The target is an RsiG-like domain-containing protein from an Actinomycetes bacterium.

Target sequence: MPAPDGEAMTGVARFSRTRQVLEPAFLEGISDLSLEEVRRRRAMALAEREFLSFLRRLVQVRRDALTAESQRRATGSAPPPLLEELQRVLSQGPPRARVRGEAVRVVLPAEDVEEAERRADEMVGRLIVDDPRALEDEHLAEAIEVLARGEREVSGDRSAVMRVHDSLQDELKHRYREDPSRALS

Starting minibinder sequence: QSEEEEKYRELIEALRRLIKRLPPEDEDEREVLADVIRDVLAEIREKGIYEVFEDFIEEEEEQ

Predicted structure:
């Protein structure tokens, strides 16, 4: 598998689409872009937002499973198996996006699902286990902290992508208000 | 004033016609046009001419 541009040098994997969408150049000269280009960039930002939402859910499921094992060690309660939780999330597909005025179901391409799984695995690195009960207390605590940090990073990226999407949508709204027939071209 | 109200009416009607003409798969564009309509209605409320557009507002709230 070839290394992504520049990301191999930092040791931190970031999906190249995320980097492209978040670069300031992505929005530079937005008022001078063709309508088709604004639409294309908006579609790219939307796809990235939905990818990051799914990635965040995968990270949350893993973090919850490890936290439940930590609680089990303190109280003796039996948590559900991590593999069953991941299979449930993956078989359900991406969560429904709550969009103002509409409930929208987002279906991610298979390559985005695979990429999200790979990035969630990369967050824990050497701490990857099929069964949280196999981790020693110190490694379990470390894995929980790593996932918590990863979740915050994904949430931050998602928020920034949302702002990019909103900027592109605002530009489309201005153009369609000036001449509504543009929506058909 | 009458000219301003006619411009708003023409804009909302054009936007609603365009939403109906969009292909079913263009949900993203439909969302943008709906957002424009909401912004226009908010502007109408701010200008105090909301009652003239009551029918449009009722249709928009039902969606």

Every structure and effect on binding described here comes from computation, not experiment.

## Variant 1: positions 33 and 43

Together, p.Leu33Ala and p.Glu43Gln make for a much worse predicted binder. In the binder's second helix, Leu33 packs against the target's Tyr176 and Ala183, and Glu43 forms a salt bridge with its Arg177. The variant cannot be placed reliably on the target; lost bulk, lost charge or both could be responsible.

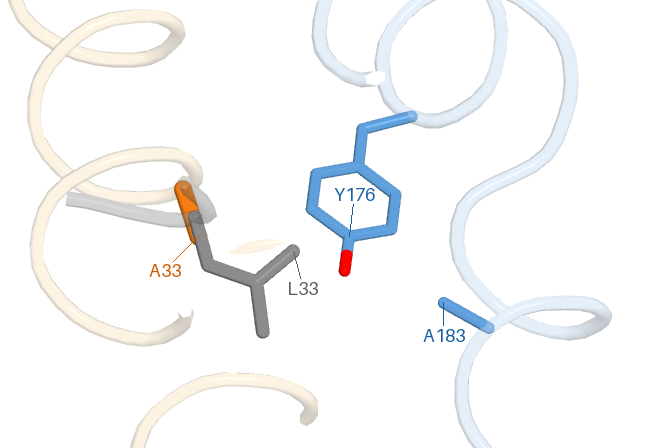
Position 33 in p.Leu33Ala, with the old side chain gray, the new one orange, and the target's Tyr176 and Ala183 blue. Throughout, dashed lines are the polar contacts of just the one model drawn; the text follows the consensus of the predictions, so the two can differ.

## Variant 2: position 38

Swapping in p.Arg38Gln leaves predicted binding about the same. Glutamine removes a second-helix positive charge near the target's Arg100 and makes no lasting contact, so that repulsion probably costs little. The starting design stays.

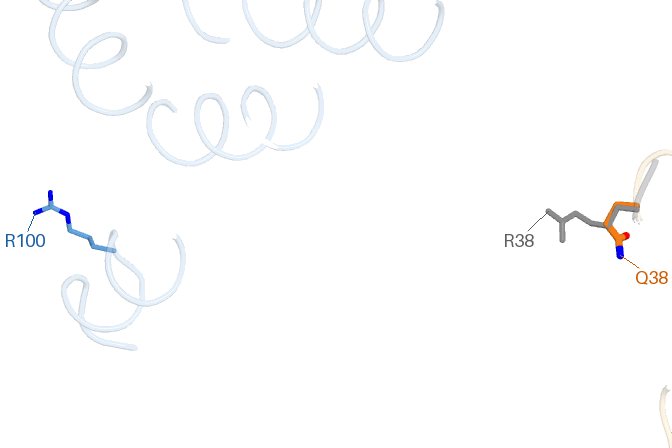
The p.Arg38Gln site with the target's Arg100.

## Variant 3: positions 33 and 36

With p.Leu33Lys and p.Val36Phe, modelled binding drops sharply. The binding geometry becomes uncertain. Lysine brings charge to a hydrophobic contact, while phenylalanine may crowd the target's Lys173 and Arg177, against which Val36 rests.

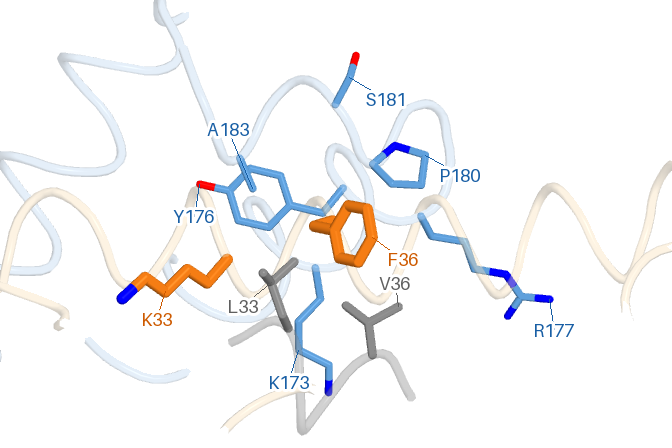
Mutations p.Leu33Lys and p.Val36Phe overlaid on the earlier pose, near the target's Lys173, Tyr176, Arg177 and Ala183.

## Variant 4: positions 11, 28, 33 and 43

Relative to the best design so far, p.Leu11Phe, p.Asp28Asn, p.Leu33Asn and p.Glu43Val make the predicted interaction much weaker. No dependable pose emerges. The mutations remove charges paired with the target's Arg42 and Arg177, make position 33 polar, and enlarge a first-helix residue touching the target's Pro180. Their effects cannot be separated.

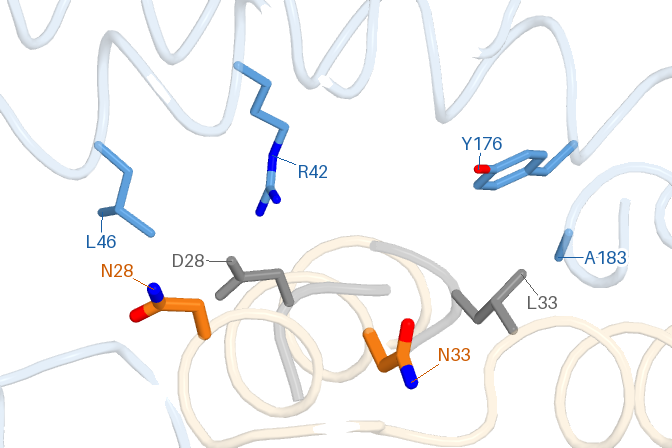
Mutations p.Leu33Asn and p.Asp28Asn overlaid on the earlier pose, near the target's Arg42, Tyr176 and Ala183.

## Variant 5: positions 31, 33, 35 and 39

The variant carrying p.Glu31Leu, p.Leu33Phe, p.Asp35Asn and p.Asp39Trp has a far looser predicted hold. Previously, Glu31 and Asp39 pair with the target's Arg42 and Lys173, and Asp35 hydrogen-bonds to its Gln169. Stripping acids from a helix facing basic residues could explain why no clear pose remains, as could the added bulk.

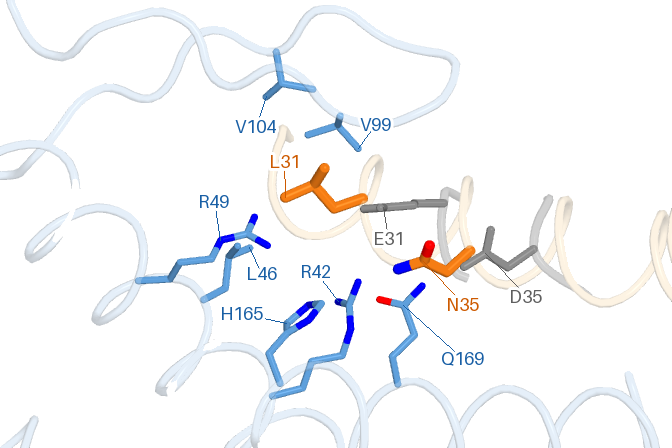
Mutations p.Glu31Leu and p.Asp35Asn overlaid on the earlier pose, near the target's Arg42 and Gln169.

## Variant 6: position 20

Against the target, p.Lys20Arg makes for an essentially unchanged predicted binder. This first-helix position keeps its charge, and neither side chain engages the target consistently. The starting design remains the best so far.

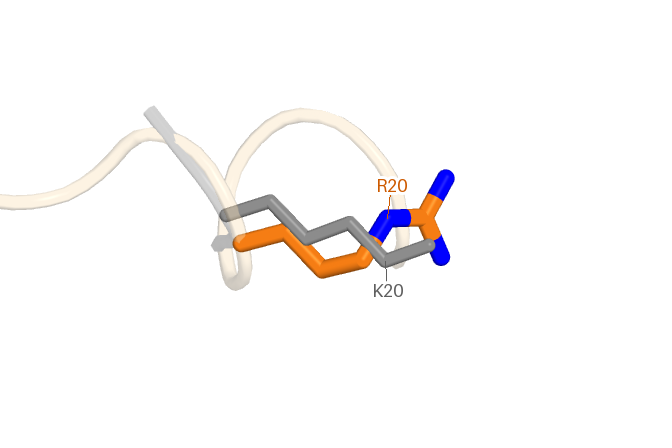
The p.Lys20Arg site, with no target residue near enough to draw.

## Variant 7: positions 29 and 35

Swapping in p.Glu29Thr and p.Asp35Glu is expected to strengthen binding. In the second helix, Thr29 gives up glutamate's salt bridge with the target's Arg39 and hydrogen bond to its Tyr176, and packs against its Ala183 instead. Glu35 keeps the contacts with the target's Gln169 and Lys173 and adds a salt bridge to that lysine, plausibly through its longer reach. The binder's Arg21 also gains contact with the target's Leu184. Neither mutation can be credited alone, and both are carried forward.

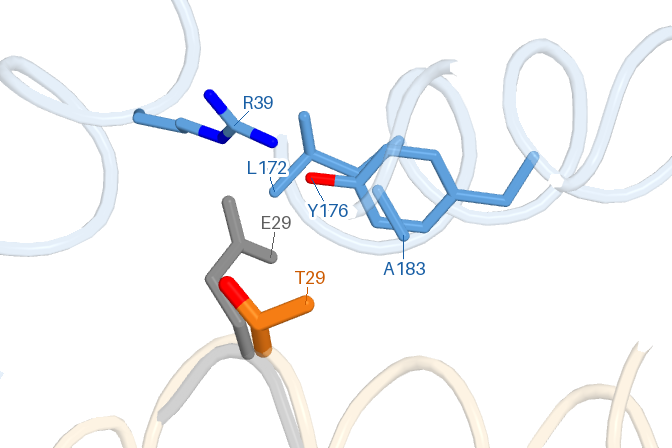
The p.Glu29Thr site with the target's Arg39, Leu172, Tyr176 and Ala183.

## Variant 8: positions 14, 29, 33 and 35

With p.Ala14Leu, p.Thr29Ser, p.Leu33Arg and p.Glu35Ser, computed binding falls steeply. The variant has no trustworthy placement. Leucine adds bulk where first-helix Ala14 meets the target's Pro180, the serines trim the newly gained contacts, and arginine puts charge beside the target's Tyr176. Any of these could contribute.

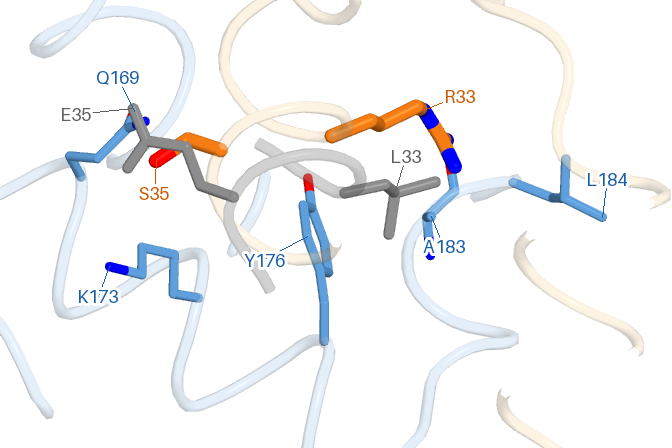
Mutations p.Glu35Ser and p.Leu33Arg overlaid on the earlier pose, near the target's Gln169, Lys173, Tyr176 and Ala183.

## Variant 9: positions 11 and 40

Compared with the best design so far, p.Leu11Phe and p.Val40Pro greatly weaken the predicted interaction. Beforehand, Leu11 rests on the target's Arg177 and Val40 just grazes it; afterwards the pose is uncertain. Proline, lacking a backbone amide hydrogen, may disrupt the second helix, although phenylalanine may also fit poorly.

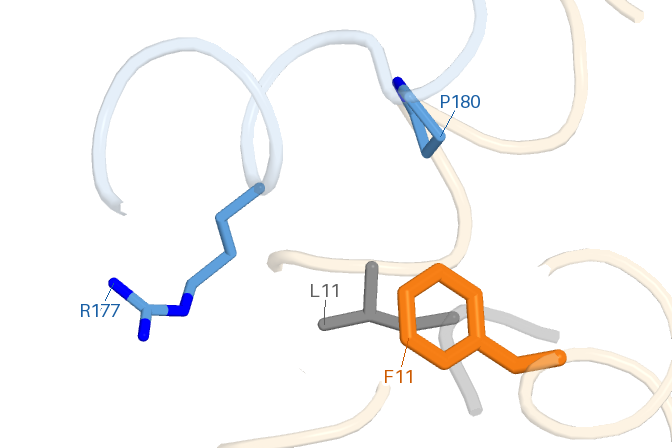
The p.Leu11Phe site with the target's Arg177 and Pro180.

## Variant 10: positions 27 and 32

The p.Glu27Asn and p.Val32Tyr variant's modelled hold is much looser. No convincing pose is found. Glu27 has no regular target partner, whereas second-helix Val32 nestles against the target's Leu172, Lys173 and Tyr176. An oversized tyrosine is therefore the likelier, though unproven, cause.

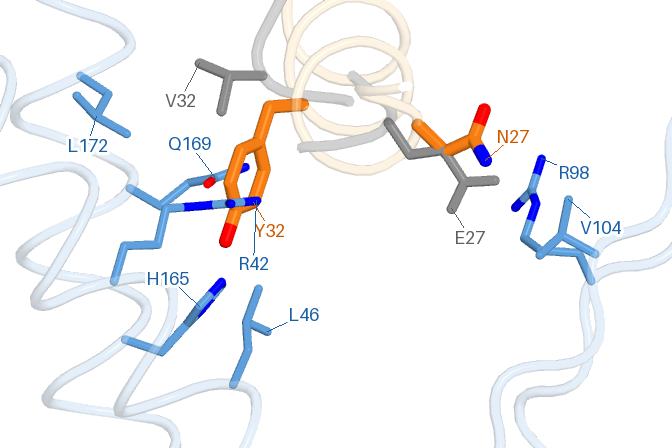
Mutations p.Val32Tyr and p.Glu27Asn overlaid on the earlier pose, near the target's Arg42, Gln169 and Leu172.

## Variant 11: position 21

On its own, p.Arg21Phe makes for a far worse predicted binder. First-helix Arg21 lies against the target's Leu184, and with phenylalanine the complex is no longer confidently modelled. A rigid ring may fit less well than a flexible chain, but this contact hardly explains so large a loss.

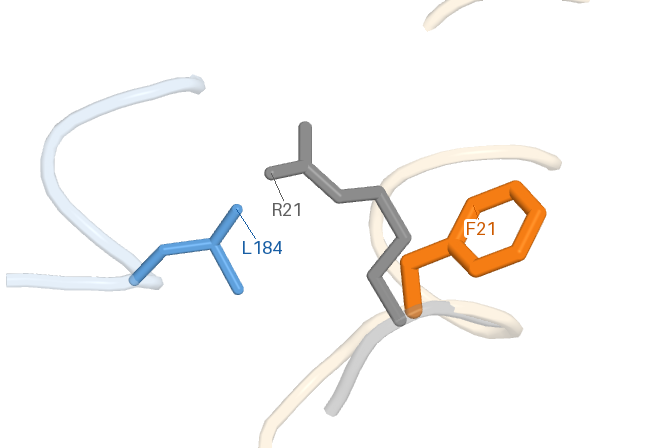
Mutation p.Arg21Phe overlaid on the earlier pose, near the target's Leu184.

## Variant 12: position 32, proline

Swapping in p.Val32Pro is predicted to leave a much weaker binder. Its position on the target becomes unclear. Proline probably distorts the helix just where valine meets the target's Leu172, Lys173 and Tyr176.

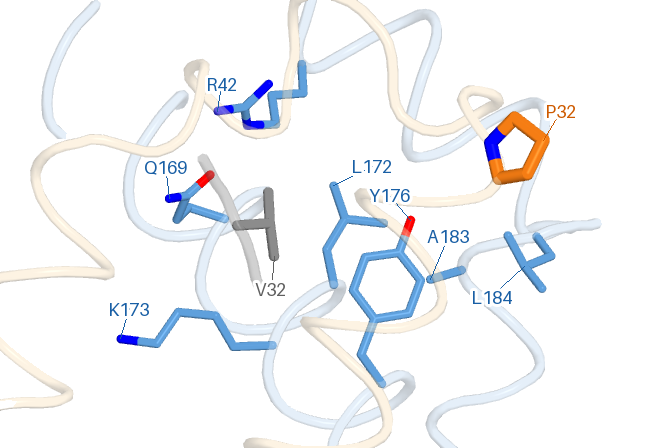
Mutation p.Val32Pro overlaid on the earlier pose, near the target's Leu172, Lys173 and Tyr176.

## Variant 13: position 32, isoleucine

With p.Val32Ile, modelled binding rises. Isoleucine still packs against the target's Lys173 and Tyr176 but not its Leu172, and the binder's Glu31 loses its salt bridge with the target's Arg42. These contacts do not explain the gain; perhaps a slightly larger branched side chain fills the space better. The mutation is kept.

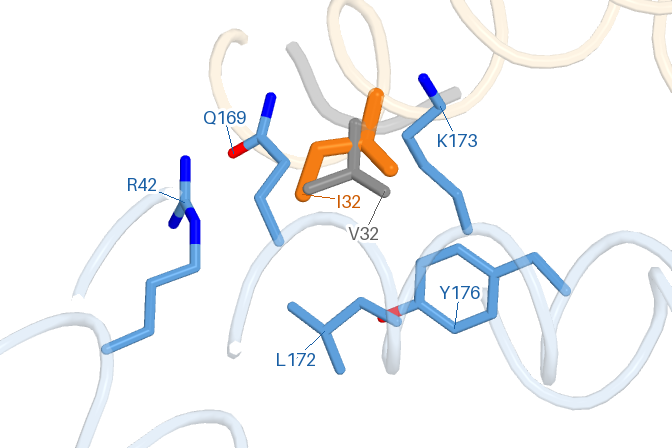
The p.Val32Ile site with the target's Arg42, Leu172, Lys173 and Tyr176.

## Variant 14: positions 21 and 43

Relative to the best design so far, p.Arg21Tyr and p.Glu43Asp make the predicted interaction far weaker. Tyrosine loses arginine's light touch on the target's Leu184, and the binder's Leu18 loses contact with the target's Ser181. Asp43 retains the salt bridge to the target's Arg177. The result with phenylalanine casts suspicion on the ring at 21, without clearing the shorter acid.

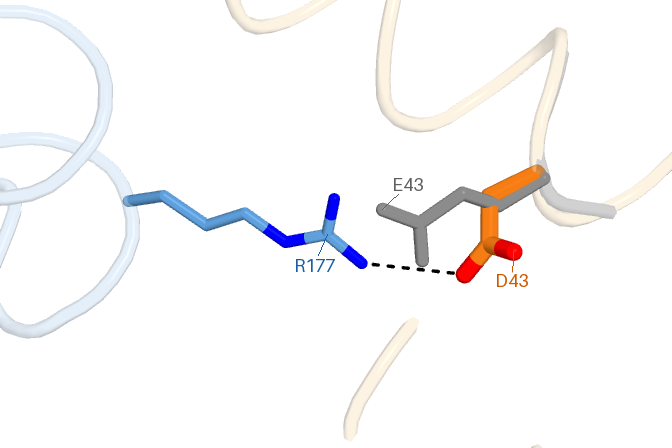
The p.Glu43Asp site with the target's Arg177, the old binder overlaid on the new pose.

## Variant 15: positions 39 and 43

Judged against the best design so far, the p.Asp39Asn and p.Glu43Asp variant's predicted hold is far looser. The pose is unreliable. Asparagine removes the charge paired with the target's Lys173, while aspartate shortens the partner of its Arg177. Weakening these neighbouring pairs together may be the problem.

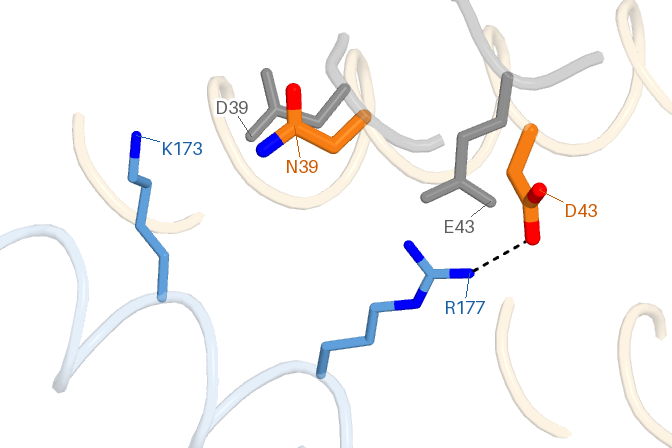
Mutations p.Glu43Asp and p.Asp39Asn with the target's Lys173 and Arg177.

## Variant 16: positions 18, 26, 46 and 49

The combination of p.Leu18Ala, p.Asp26Ala, p.Glu46Ala and p.Ile49Phe makes for a better predicted binder. First-helix Ala18 keeps leucine's contact with the target's Pro180 but not with its Ser181 or Leu184. The binder's loop residue Leu22 now reaches that Leu184, perhaps because alanine makes room. Loop positions 26 and 49 and second-helix position 46 make no sustained target contact before or after, but could act indirectly. All four mutations are kept.

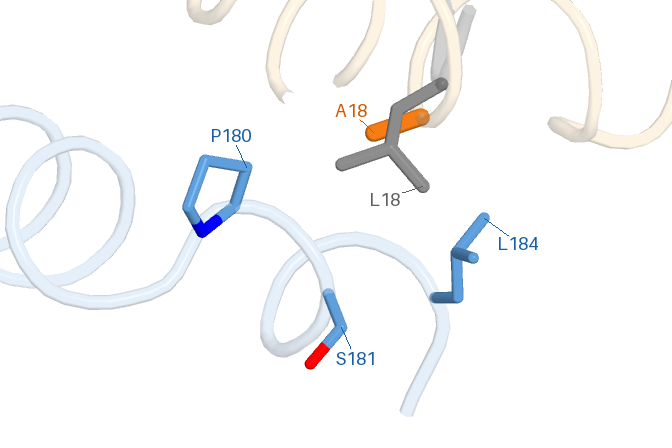
The p.Leu18Ala site with the target's Pro180, Ser181 and Leu184.

## The design and its target

Variant 16 is the best overall, with a confidently modelled interface and far better predicted binding than the start. It carries p.Leu18Ala, p.Asp26Ala, p.Glu29Thr, p.Val32Ile, p.Asp35Glu, p.Glu46Ala and p.Ile49Phe.

Final sequence: QSEEEEKYRELIEALRRAIKRLPPEAEDTREILAEVIRDVLAEIRAKGFYEVFEDFIEEEEEQ

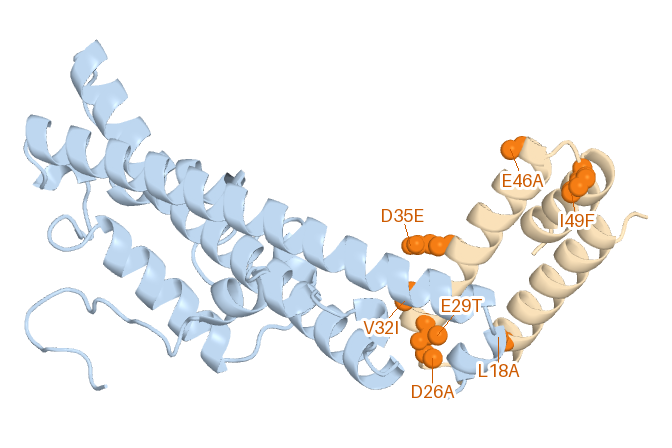
The final complex, with the target pale blue, the binder pale orange, and side chains that differ from the start as orange spheres.

The predictions favor compact, largely hydrophobic side chains at the center of the interface. The binder's Thr29, Ile32, Leu33 and Val36 cover the target's Lys173, Tyr176, Arg177 and Ala183, with isoleucine preferred to valine at 32. The binder's Ala14, Leu15 and Ala18 meet the target's Pro180, its Arg21 and Leu22 meet Leu184, and its Leu11 and Val40 meet Arg177.

Around this center, they favor acids facing the target's basic residues: Asp28 for Arg42, Glu35 and Asp39 for Lys173, and Glu43 for Arg177. The binder's Glu35 also hydrogen-bonds to the target's Gln169. Binder positions 20 and 38 tolerate the substitutions tried.

The predictions argue against proline in the second helix, aromatic rings at 21 or 32, replacing Leu33, and neutralizing those acids or shortening Glu43. Only p.Arg21Phe and p.Val32Pro are shown to be unfavorable on their own; the other cautions rest on combined mutations.